# Designing a minibinder for the maturation factor HypA

Our target is the hydrogenase maturation factor HypA from Eggerthellaceae, or possibly one domain of it. HypA proteins help deliver nickel to hydrogenase enzymes.

Target sequence: MHEMSYVRNVVDIVTEEAAASGVSRVQAVYLVIGEGRDIVEDYFEGLFRHLARGTVAENAEIVIHRVPYTMRCNTCGTPFHAEYIRREPRVCPCCGATDDCTFLRGMEFSISSIEAAVDDDEEESESPTLAETATAL

The binder is a minibinder of 63 residues.

Starting binder sequence: SEKYLVIFFEGGKRHAVILDLEKDKLEIYSSQEEAWKEYFKGMTAEEILEDLRKNGPPKDVRQ

Where does this binder sit? Its first strand runs beside a target strand, and backbone hydrogen bonds link binder residues 3, 5, 7 and 9 to the target's Val118, Ala116, Ile114 and Ser112. Around that seam lie the target's Glu17 and Ser21, on a helix, and its Tyr30 and Glu115, on strands. The binder's Arg14 reaches the first pair and its Arg53 the second. So the site mixes greasy surface with negative charge.

Every structure and outcome here is computed, not measured, and only experiments could confirm the binding effects. At each step we mutate the parent sequence, meaning the best design so far, and ask what happens.

## Phe9 to Asp

Phe9, on the binder's first strand, lies against the target's Glu17, Ile111 and Ile114, and its backbone bonds with Ser112. Could Phe9 to Asp cost the binder some of its grip on the target?

Yes, the predicted grip loosens greatly, and the parent sequence stays. The model no longer settles on a reliable pose, so there are no new contacts to read. Probably a small, charged side chain cannot replace the broad, greasy ring.

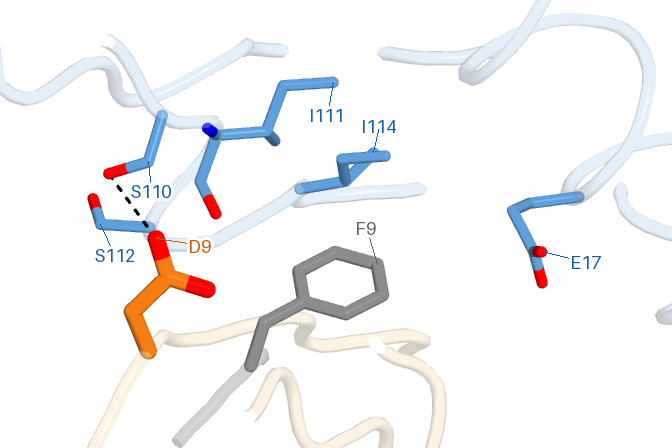
Phe9 to Asp in close-up, with the old side chain in gray, the new one in orange and target residues Glu17, Ile111, Ser112 and Ile114 among those in blue. Here and below, any dashes link polar atoms that lie close in one sampled model; the text counts only contacts that most of the models share.

## Arg53 to His

Arg53, on the binder's second helix, rests on the target's Tyr30 and forms a salt bridge with its Glu115. Is the Arg53 to His variant a stronger binder than the parent sequence?

No, it is predicted to be weaker, so Arg53 remains. His53 still touches Tyr30 and Glu115, and hydrogen-bonds to Glu115, but the salt bridge is gone. Histidine is mostly uncharged at neutral pH, which may be why it answers the glutamate less well.

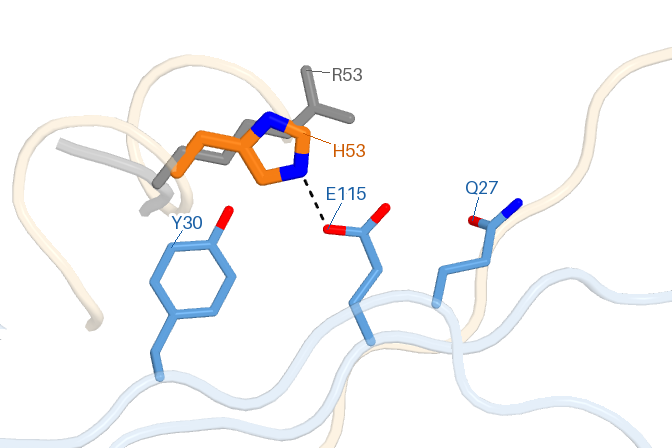
Arg53 to His in close-up, with target residues Gln27, Tyr30 and Glu115.

## Ile7 to Arg with Phe9 to Trp

Two neighbors on the first strand change together. Ile7 pairs through its backbone with the target's Ile114, while Phe9 covers Glu17, Ile111 and Ile114. Would Ile7 to Arg plus Phe9 to Trp disrupt binding to the target?

Yes, binding is predicted to be badly disrupted, and the parent sequence is kept. Again no trustworthy pose emerges. A long, charged arginine in place of a greasy isoleucine is one plausible culprit, but the pair cannot be untangled, so tryptophan is not judged on its own.

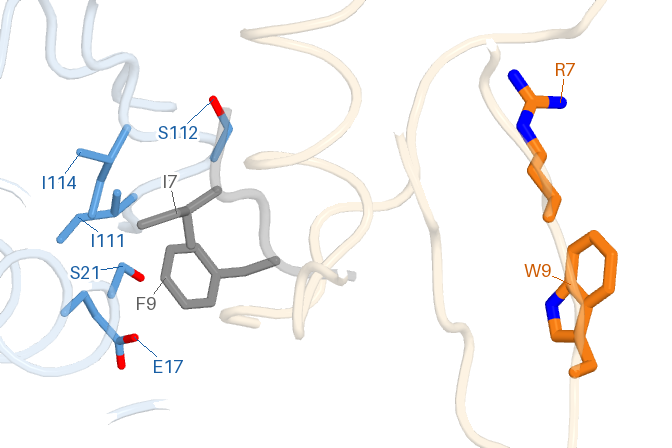
Ile7 to Arg and Phe9 to Trp, laid onto the earlier design's pose, near target residues Glu17, Ser21, Ile111, Ser112 and Ile114.

## Phe9 to Arg with Arg14 to His

Arg14, on the binder's second strand, forms a salt bridge with the target's Glu17 and a hydrogen bond to its Ser21. Phe9 lies against that same Glu17, and against Ile111 and Ile114. Is the variant with Phe9 to Arg and Arg14 to His going to bind the target worse?

Yes, much worse by prediction, and neither mutation is kept. The pose is too uncertain to show contacts. If a positive charge near Glu17 were all this spot needed, Arg9 might have helped; more likely the lost aromatic surface matters, though Arg14 changes too.

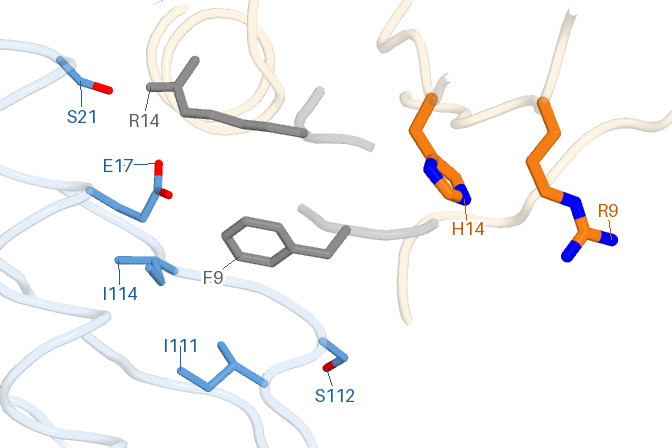
Phe9 to Arg and Arg14 to His, laid onto the earlier design's pose, near target residues Glu17, Ser21, Ile111, Ser112 and Ile114.

## Tyr4 to Ile

Tyr4, on the first strand, lies against the target's Glu115. Is Tyr4 to Ile likely to make the binder stickier toward the target?

Yes, it is predicted to be stickier, and Ile4 joins the parent sequence. Curiously, Ile4 itself makes only light contact, brushing the target's Gln27, Glu115, Ala116 and Val118. Meanwhile the binder's Arg53 now lies against Glu115 as well as bridging to it. Perhaps the smaller side chain leaves the arginine more room.

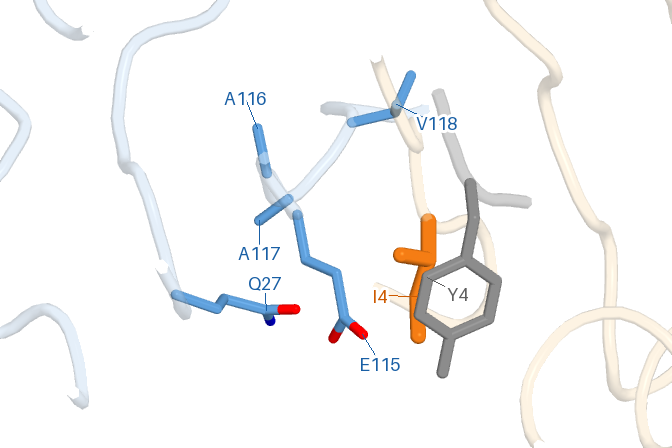
Tyr4 to Ile in close-up, with target residues Gln27, Glu115, Ala116, Ala117 and Val118.

## Phe8 to Gln with Arg53 to Lys

Phe8 rests on the target's Ser113. Arg53 covers Tyr30 and Glu115 and keeps its salt bridge with Glu115. Could Phe8 to Gln and Arg53 to Lys cost the binder some of its grip on the target?

Yes, the modelled grip loosens greatly, and both are dropped. Yet Gln8 still touches Ser113, and Lys53 keeps Tyr30 and the salt bridge, losing only its broader contact with Glu115. The binder's Lys3 even gains a salt bridge with Asp120, while Ile7 leaves Glu17. These modest shifts do not explain so large a drop, nor say which mutation causes it.

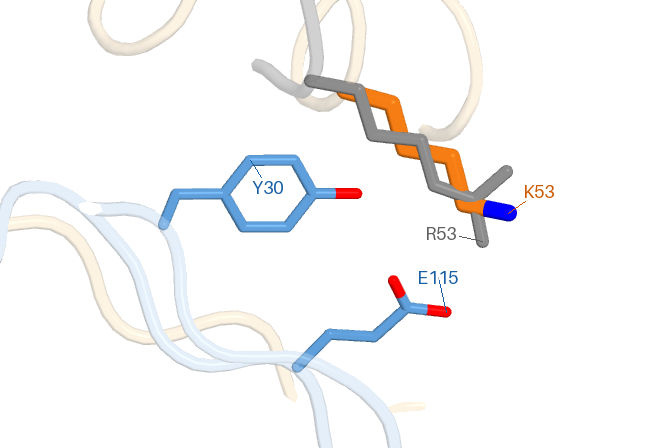
Arg53 to Lys in close-up, with target residues Tyr30 and Glu115.

## Leu49 to Pro

Leu49 sits on the second helix and only grazes the target's Glu115. Is the Leu49 to Pro variant a stronger binder than the parent sequence?

No, it is predicted to be far weaker, and Leu49 stays. The model finds no dependable pose. Since Leu49 touches so little, the harm probably comes through the binder's own shape: proline is a poor fit inside a helix, and this helix carries Arg53.

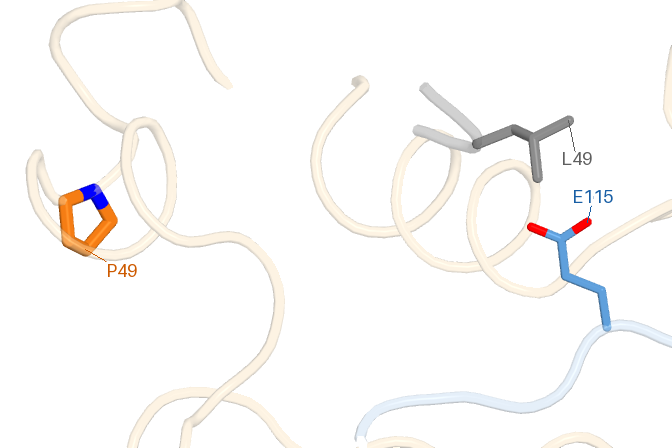
Leu49 to Pro, laid onto the earlier design's pose, near the target's Glu115.

## Gly12 to Phe with Ile18 to Asn

Gly12, in a loop, has no lasting contact with the target. Ile18, on the second strand, lightly meets the target's Glu126. Would Gly12 to Phe plus Ile18 to Asn disrupt binding to the target?

Yes, the prediction is weaker binding, and the parent sequence stands. Phe12 still finds no lasting partner, and Asn18 only skims Val118. Elsewhere, Phe9 reaches Ser112 and Ser113, but Arg14 loses its hydrogen bond to Ser21 and Arg53 its contact with Tyr30. Those arginine losses may outweigh the gains, whichever mutation brings them about.

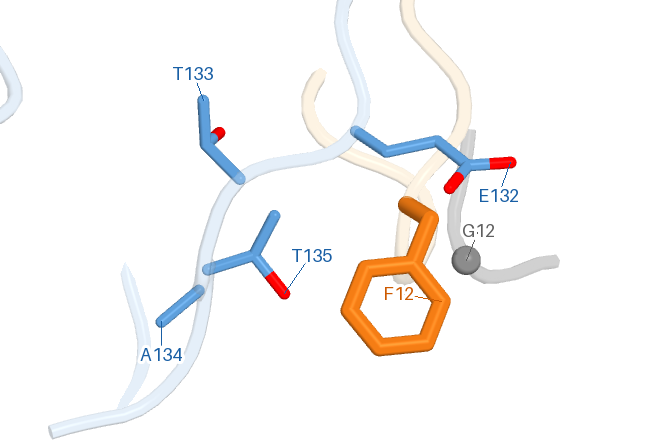
Gly12 to Phe in close-up, with target residues Glu132, Thr133, Ala134 and Thr135.

## Ile4 to Gly with Ile7 to Ala

Ile4 makes its light contacts around the target's Glu115 and Ala116. Ile7 lies against Glu17 and pairs through its backbone with Ile114. Is the variant with Ile4 to Gly and Ile7 to Ala going to bind the target worse?

Yes, much worse in the model, so both isoleucines remain. No reliable pose survives to be examined. Both mutations trim greasy bulk from the central strand, a likely reason, though their shares cannot be separated.

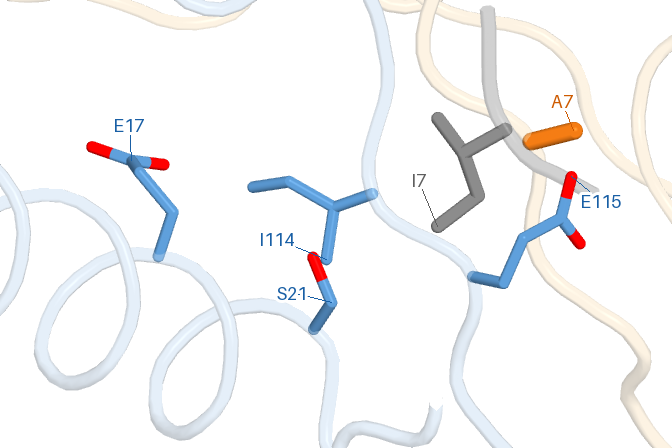
Ile7 to Ala in close-up, with target residues Glu17, Ser21, Ile114 and Glu115.

## Tyr29 to Glu

Tyr29, on the binder's third strand, rests on the target's Glu126 and Ser127. Is Tyr29 to Glu likely to make the binder stickier toward the target?

No, it is likely less sticky, by prediction, and Tyr29 stays. Glu29 holds no lasting contact. The binder's Glu2 gains a salt bridge with Arg25 and Ile4 settles on Glu115, but Lys3 leaves Val118 and Ile7 leaves Glu17. A negative side chain facing the negative Glu126 is probably unwelcome.

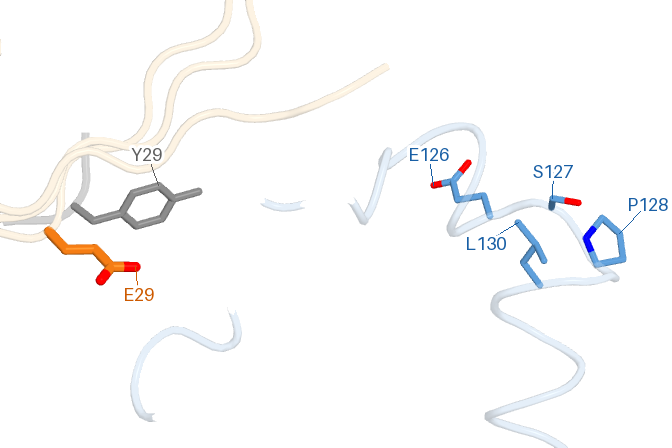
Tyr29 to Glu in close-up, with target residues Glu126, Ser127, Pro128 and Leu130.

## Ile7 to Leu with Pro57 to Thr

Ile7 lies against the target's Glu17 and bonds through its backbone with Ile114. Pro57, in a loop, lightly meets Ser112. Could Ile7 to Leu and Pro57 to Thr cost the binder some of its grip on the target?

Yes, the grip is predicted to loosen, and neither is carried forward. Leu7 actually touches more, namely Glu17, Ser21 and Ile114, and keeps the backbone bond; Thr57 skims Ile111. But the whole pose shifts, and Arg53 no longer lies against Glu115. That loss may matter more than the extra contact, though the two mutations remain entangled.

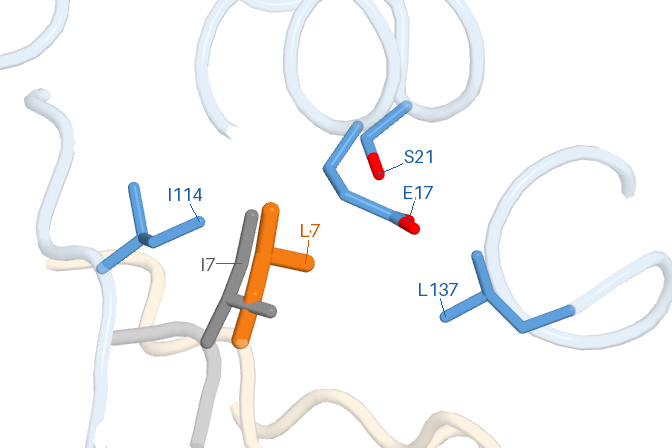
Ile7 to Leu in close-up, with target residues Glu17, Ser21, Ile114 and Leu137.

## Ile4 to Arg with Lys13 to Asn

Ile4 still brushes the target's Gln27, Glu115, Ala116 and Val118, while Lys13 has no steady partner there. Is the variant with Ile4 to Arg and Lys13 to Asn a stronger binder than the parent sequence?

No, it is predicted to be far weaker, and Ile4 is kept. Arg4 does win a hydrogen bond to Gln27 and lies against it. The pose shifts, however, and Ile7 loses Glu17 while Arg53 loses its contact with Glu115. One new polar bond probably does not repay those losses.

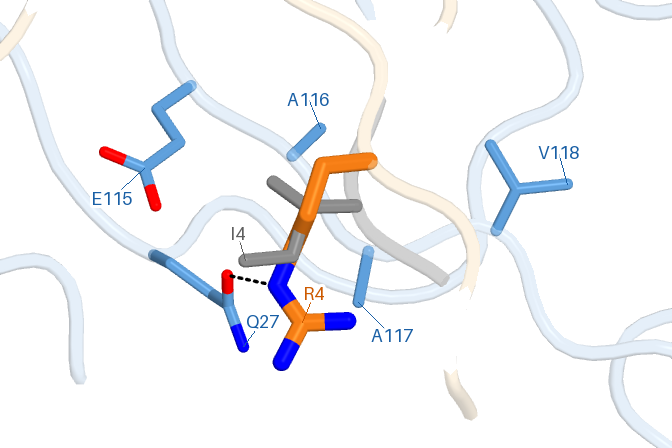
Ile4 to Arg in close-up, with target residues Gln27, Glu115, Ala116, Ala117 and Val118.

## Val6 to Met

Val6, on the first strand, rests on the target's Glu115. Would Val6 to Met disrupt binding to the target?

No, predicted binding looks about the same, and without a gain the parent sequence stays. Met6 still rests on Glu115. The pose shifts: Glu2 gains a salt bridge with Arg25 and Ile4 settles on Glu115, while Lys3 leaves Val118 and Ile7 leaves Glu17. Gains and losses may roughly cancel, since one greasy side chain replaces another.

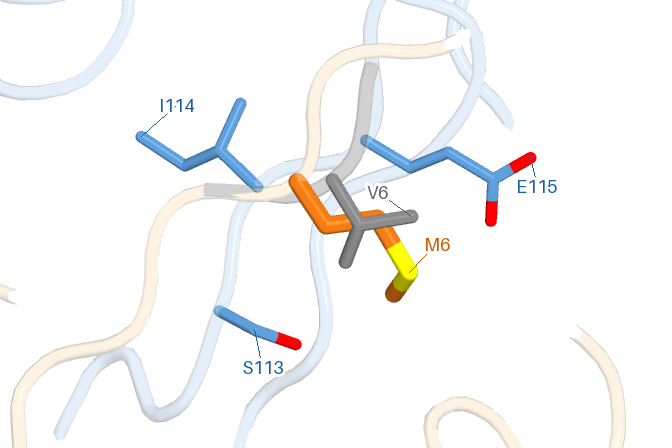
Val6 to Met in close-up, with target residues Ser113, Ile114 and Glu115.

## Trp36 to Phe with Gly42 to Asp

Trp36 is on the binder's first helix and Gly42 in a loop; neither has a lasting contact with the target. Is the variant with Trp36 to Phe and Gly42 to Asp going to bind the target worse?

No, better by prediction, and both mutations enter the parent sequence. Neither new residue touches the target. The changes appear elsewhere: the binder's Lys3 forms a salt bridge with Asp120 and Arg53 hydrogen-bonds to Tyr30, while Ser1 loses its bond to the backbone of Val118. The added polar contacts may help, but how these distant mutations produce them is unclear, as is which one deserves credit.

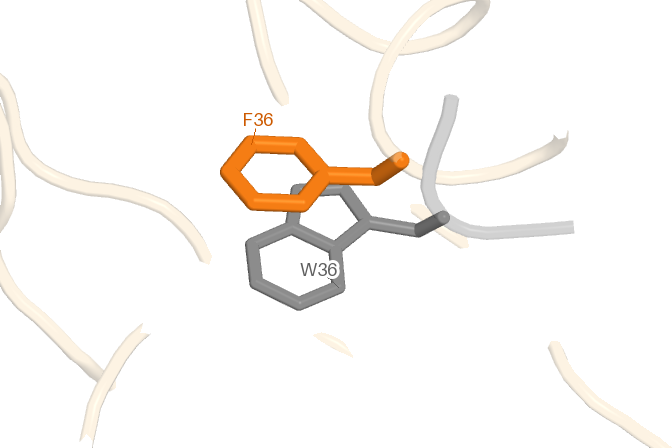
Trp36 to Phe in close-up, with no target residue close enough to be drawn.

## Val6 to Met with Leu52 to Phe

Val6 rests on the target's Glu115, and Leu52, on the second helix, has no steady contact with the target. Is Val6 to Met plus Leu52 to Phe likely to make the binder stickier toward the target?

No, it is likely much less sticky, the model predicts, and both are set aside. Met6 keeps Glu115 and Phe52 adds nothing lasting. Ile7 loses Glu17, and Arg53 loses its hydrogen bond to Tyr30 and its contact with Glu115. The extra bulk may disturb the fit, but which residue is responsible?

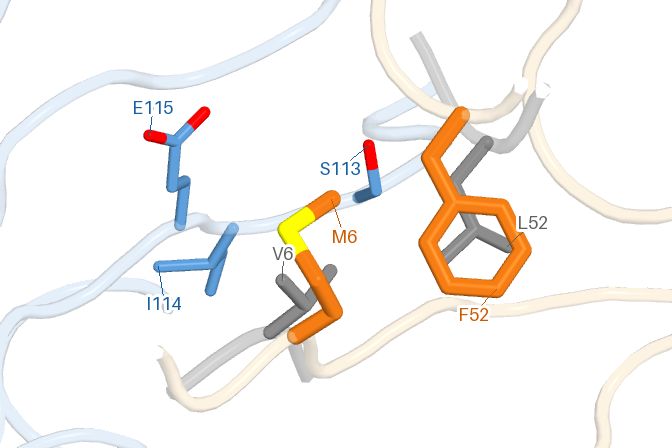
Val6 to Met and Leu52 to Phe in close-up, with target residues Ser113, Ile114 and Glu115.

## Phe9 to Arg with Tyr29 to Phe

Phe9 covers the target's Glu17, Ile111 and Ile114, and Tyr29 now rests on Leu130. Could Phe9 to Arg and Tyr29 to Phe cost the binder some of its grip on the target?

Yes, the predicted grip loosens greatly, and the parent sequence holds. No dependable pose appears. Losing the ring at position 9 is the likelier reason, since Tyr29 to Phe keeps its ring, but this step cannot prove it.

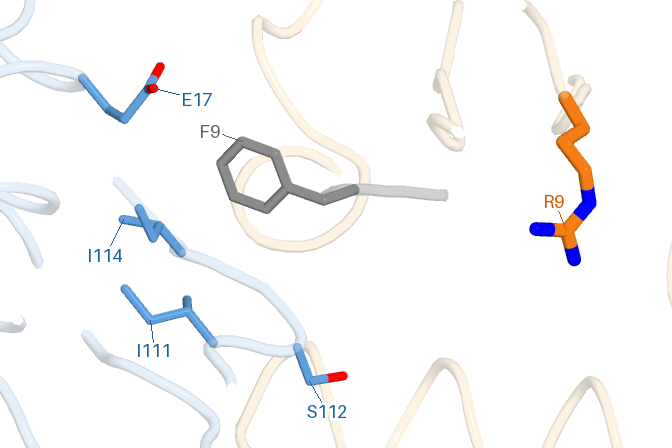
Phe9 to Arg, laid onto the earlier design's pose, near target residues Glu17, Ile111, Ser112 and Ile114.

## Val6 to Met, alone on the current parent

Val6 still rests on the target's Glu115, but the binder around it now has Phe36 and Asp42. Is the Val6 to Met variant a stronger binder than this parent sequence?

No, it is predicted to be far weaker, and Val6 stays. Met6 keeps Glu115, yet the pose shifts: Lys3 loses its salt bridge with Asp120, and Arg53 loses its hydrogen bond to Tyr30 and its contact with Glu115. Perhaps the longer side chain disturbs a fit that now has more to lose. It also means Leu52 to Phe need not be blamed for the earlier pair.

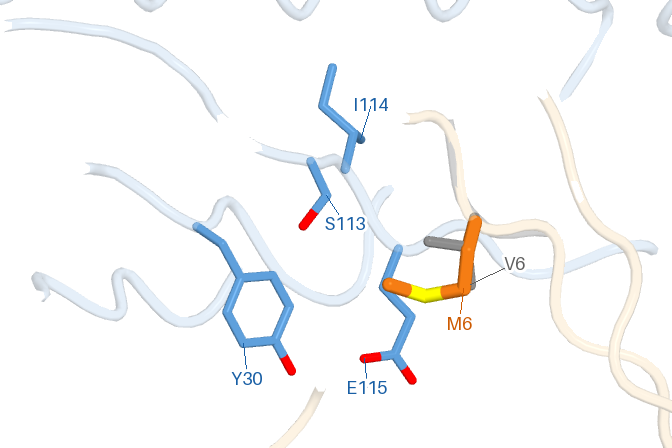
Val6 to Met in close-up, with target residues Tyr30, Ser113, Ile114 and Glu115.

## Phe9 to Met

Phe9 lies, as before, against the target's Glu17, Ile111 and Ile114. Would Phe9 to Met disrupt binding to the target?

Yes, binding is predicted to be severely disrupted, and Phe9 remains. The pose is again unreliable. Methionine is greasy too, so greasiness alone seems insufficient; the flat aromatic ring is probably what counts.

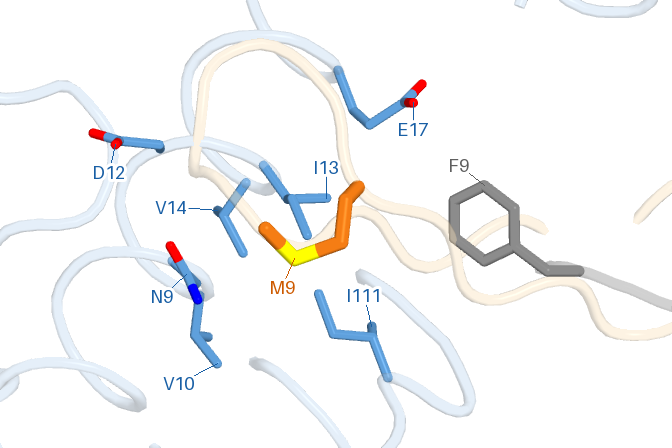
Phe9 to Met, laid onto the earlier design's pose, near target residues Val10, Ile13, Val14, Glu17 and Ile111.

## Phe9 to Pro with Leu49 to Ile

Phe9 holds the same three target residues, and Leu49 grazes Glu115 from the second helix. Is the variant with Phe9 to Pro and Leu49 to Ile going to bind the target worse?

Yes, much worse by prediction, and the parent sequence is unchanged. No trustworthy pose is found. Proline is smaller and has no aromatic ring, which probably hurts, though the change at Leu49 clouds the verdict.

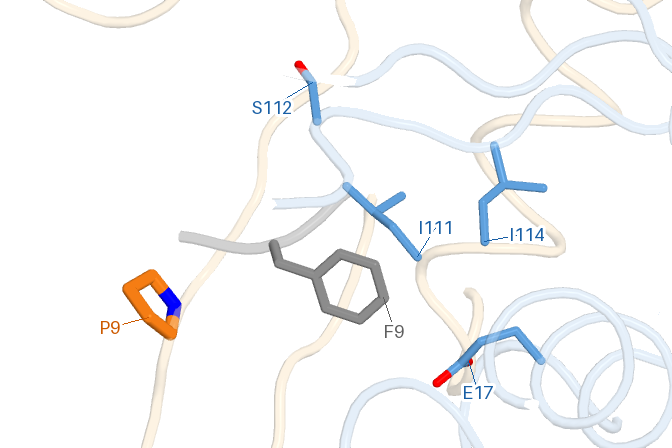
Phe9 to Pro and Leu49 to Ile, laid onto the earlier design's pose, near target residues Glu17, Ile111, Ser112 and Ile114.

## The final design

So which sequence comes out best? It is the parent sequence we now hold, the start with Tyr4 to Ile, Trp36 to Phe and Gly42 to Asp. It is predicted to bind far better than the start, through an interface modelled with confidence.

Final binder sequence: SEKILVIFFEGGKRHAVILDLEKDKLEIYSSQEEAFKEYFKDMTAEEILEDLRKNGPPKDVRQ

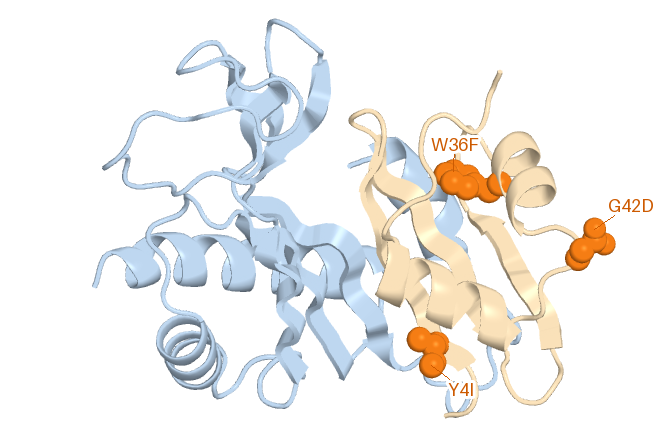
The whole final complex, with the target in pale blue, the binder in pale orange and the side chains that differ from the start as orange spheres.

## What this target wants from a binder

What do the predictions favor? First, a strand that pairs with the target's strand from Ile114 to Val118, carrying modest greasy side chains. At position 4, isoleucine is preferred to tyrosine; glycine and arginine fare badly, though each arrives with a second mutation. At position 7, isoleucine outlasts arginine, alanine and leucine, again only in paired tests. At position 6, keep valine: methionine is harmless on one parent and very costly on another.

Second, an aromatic anchor beside the target's Glu17, Ile111 and Ile114. Phenylalanine at position 9 is the clearest requirement, since aspartate and methionine each fail alone. Arginine, proline and tryptophan fail only in company, so tryptophan in particular remains open.

Third, positive charge facing the target's acids. Arg53 serves Glu115 and Tyr30, and histidine there is weaker; lysine is tested only alongside another change. Arg14 meets Glu17 and Ser21, and Lys3 meets Asp120, but neither has been tested alone.

Finally, keep Tyr29 near Leu130 and avoid a negative charge there. Avoid proline at position 49, in the helix that carries Arg53. And do not ignore residues far from the interface: the pair at 36 and 42 is predicted to help without touching the target at all.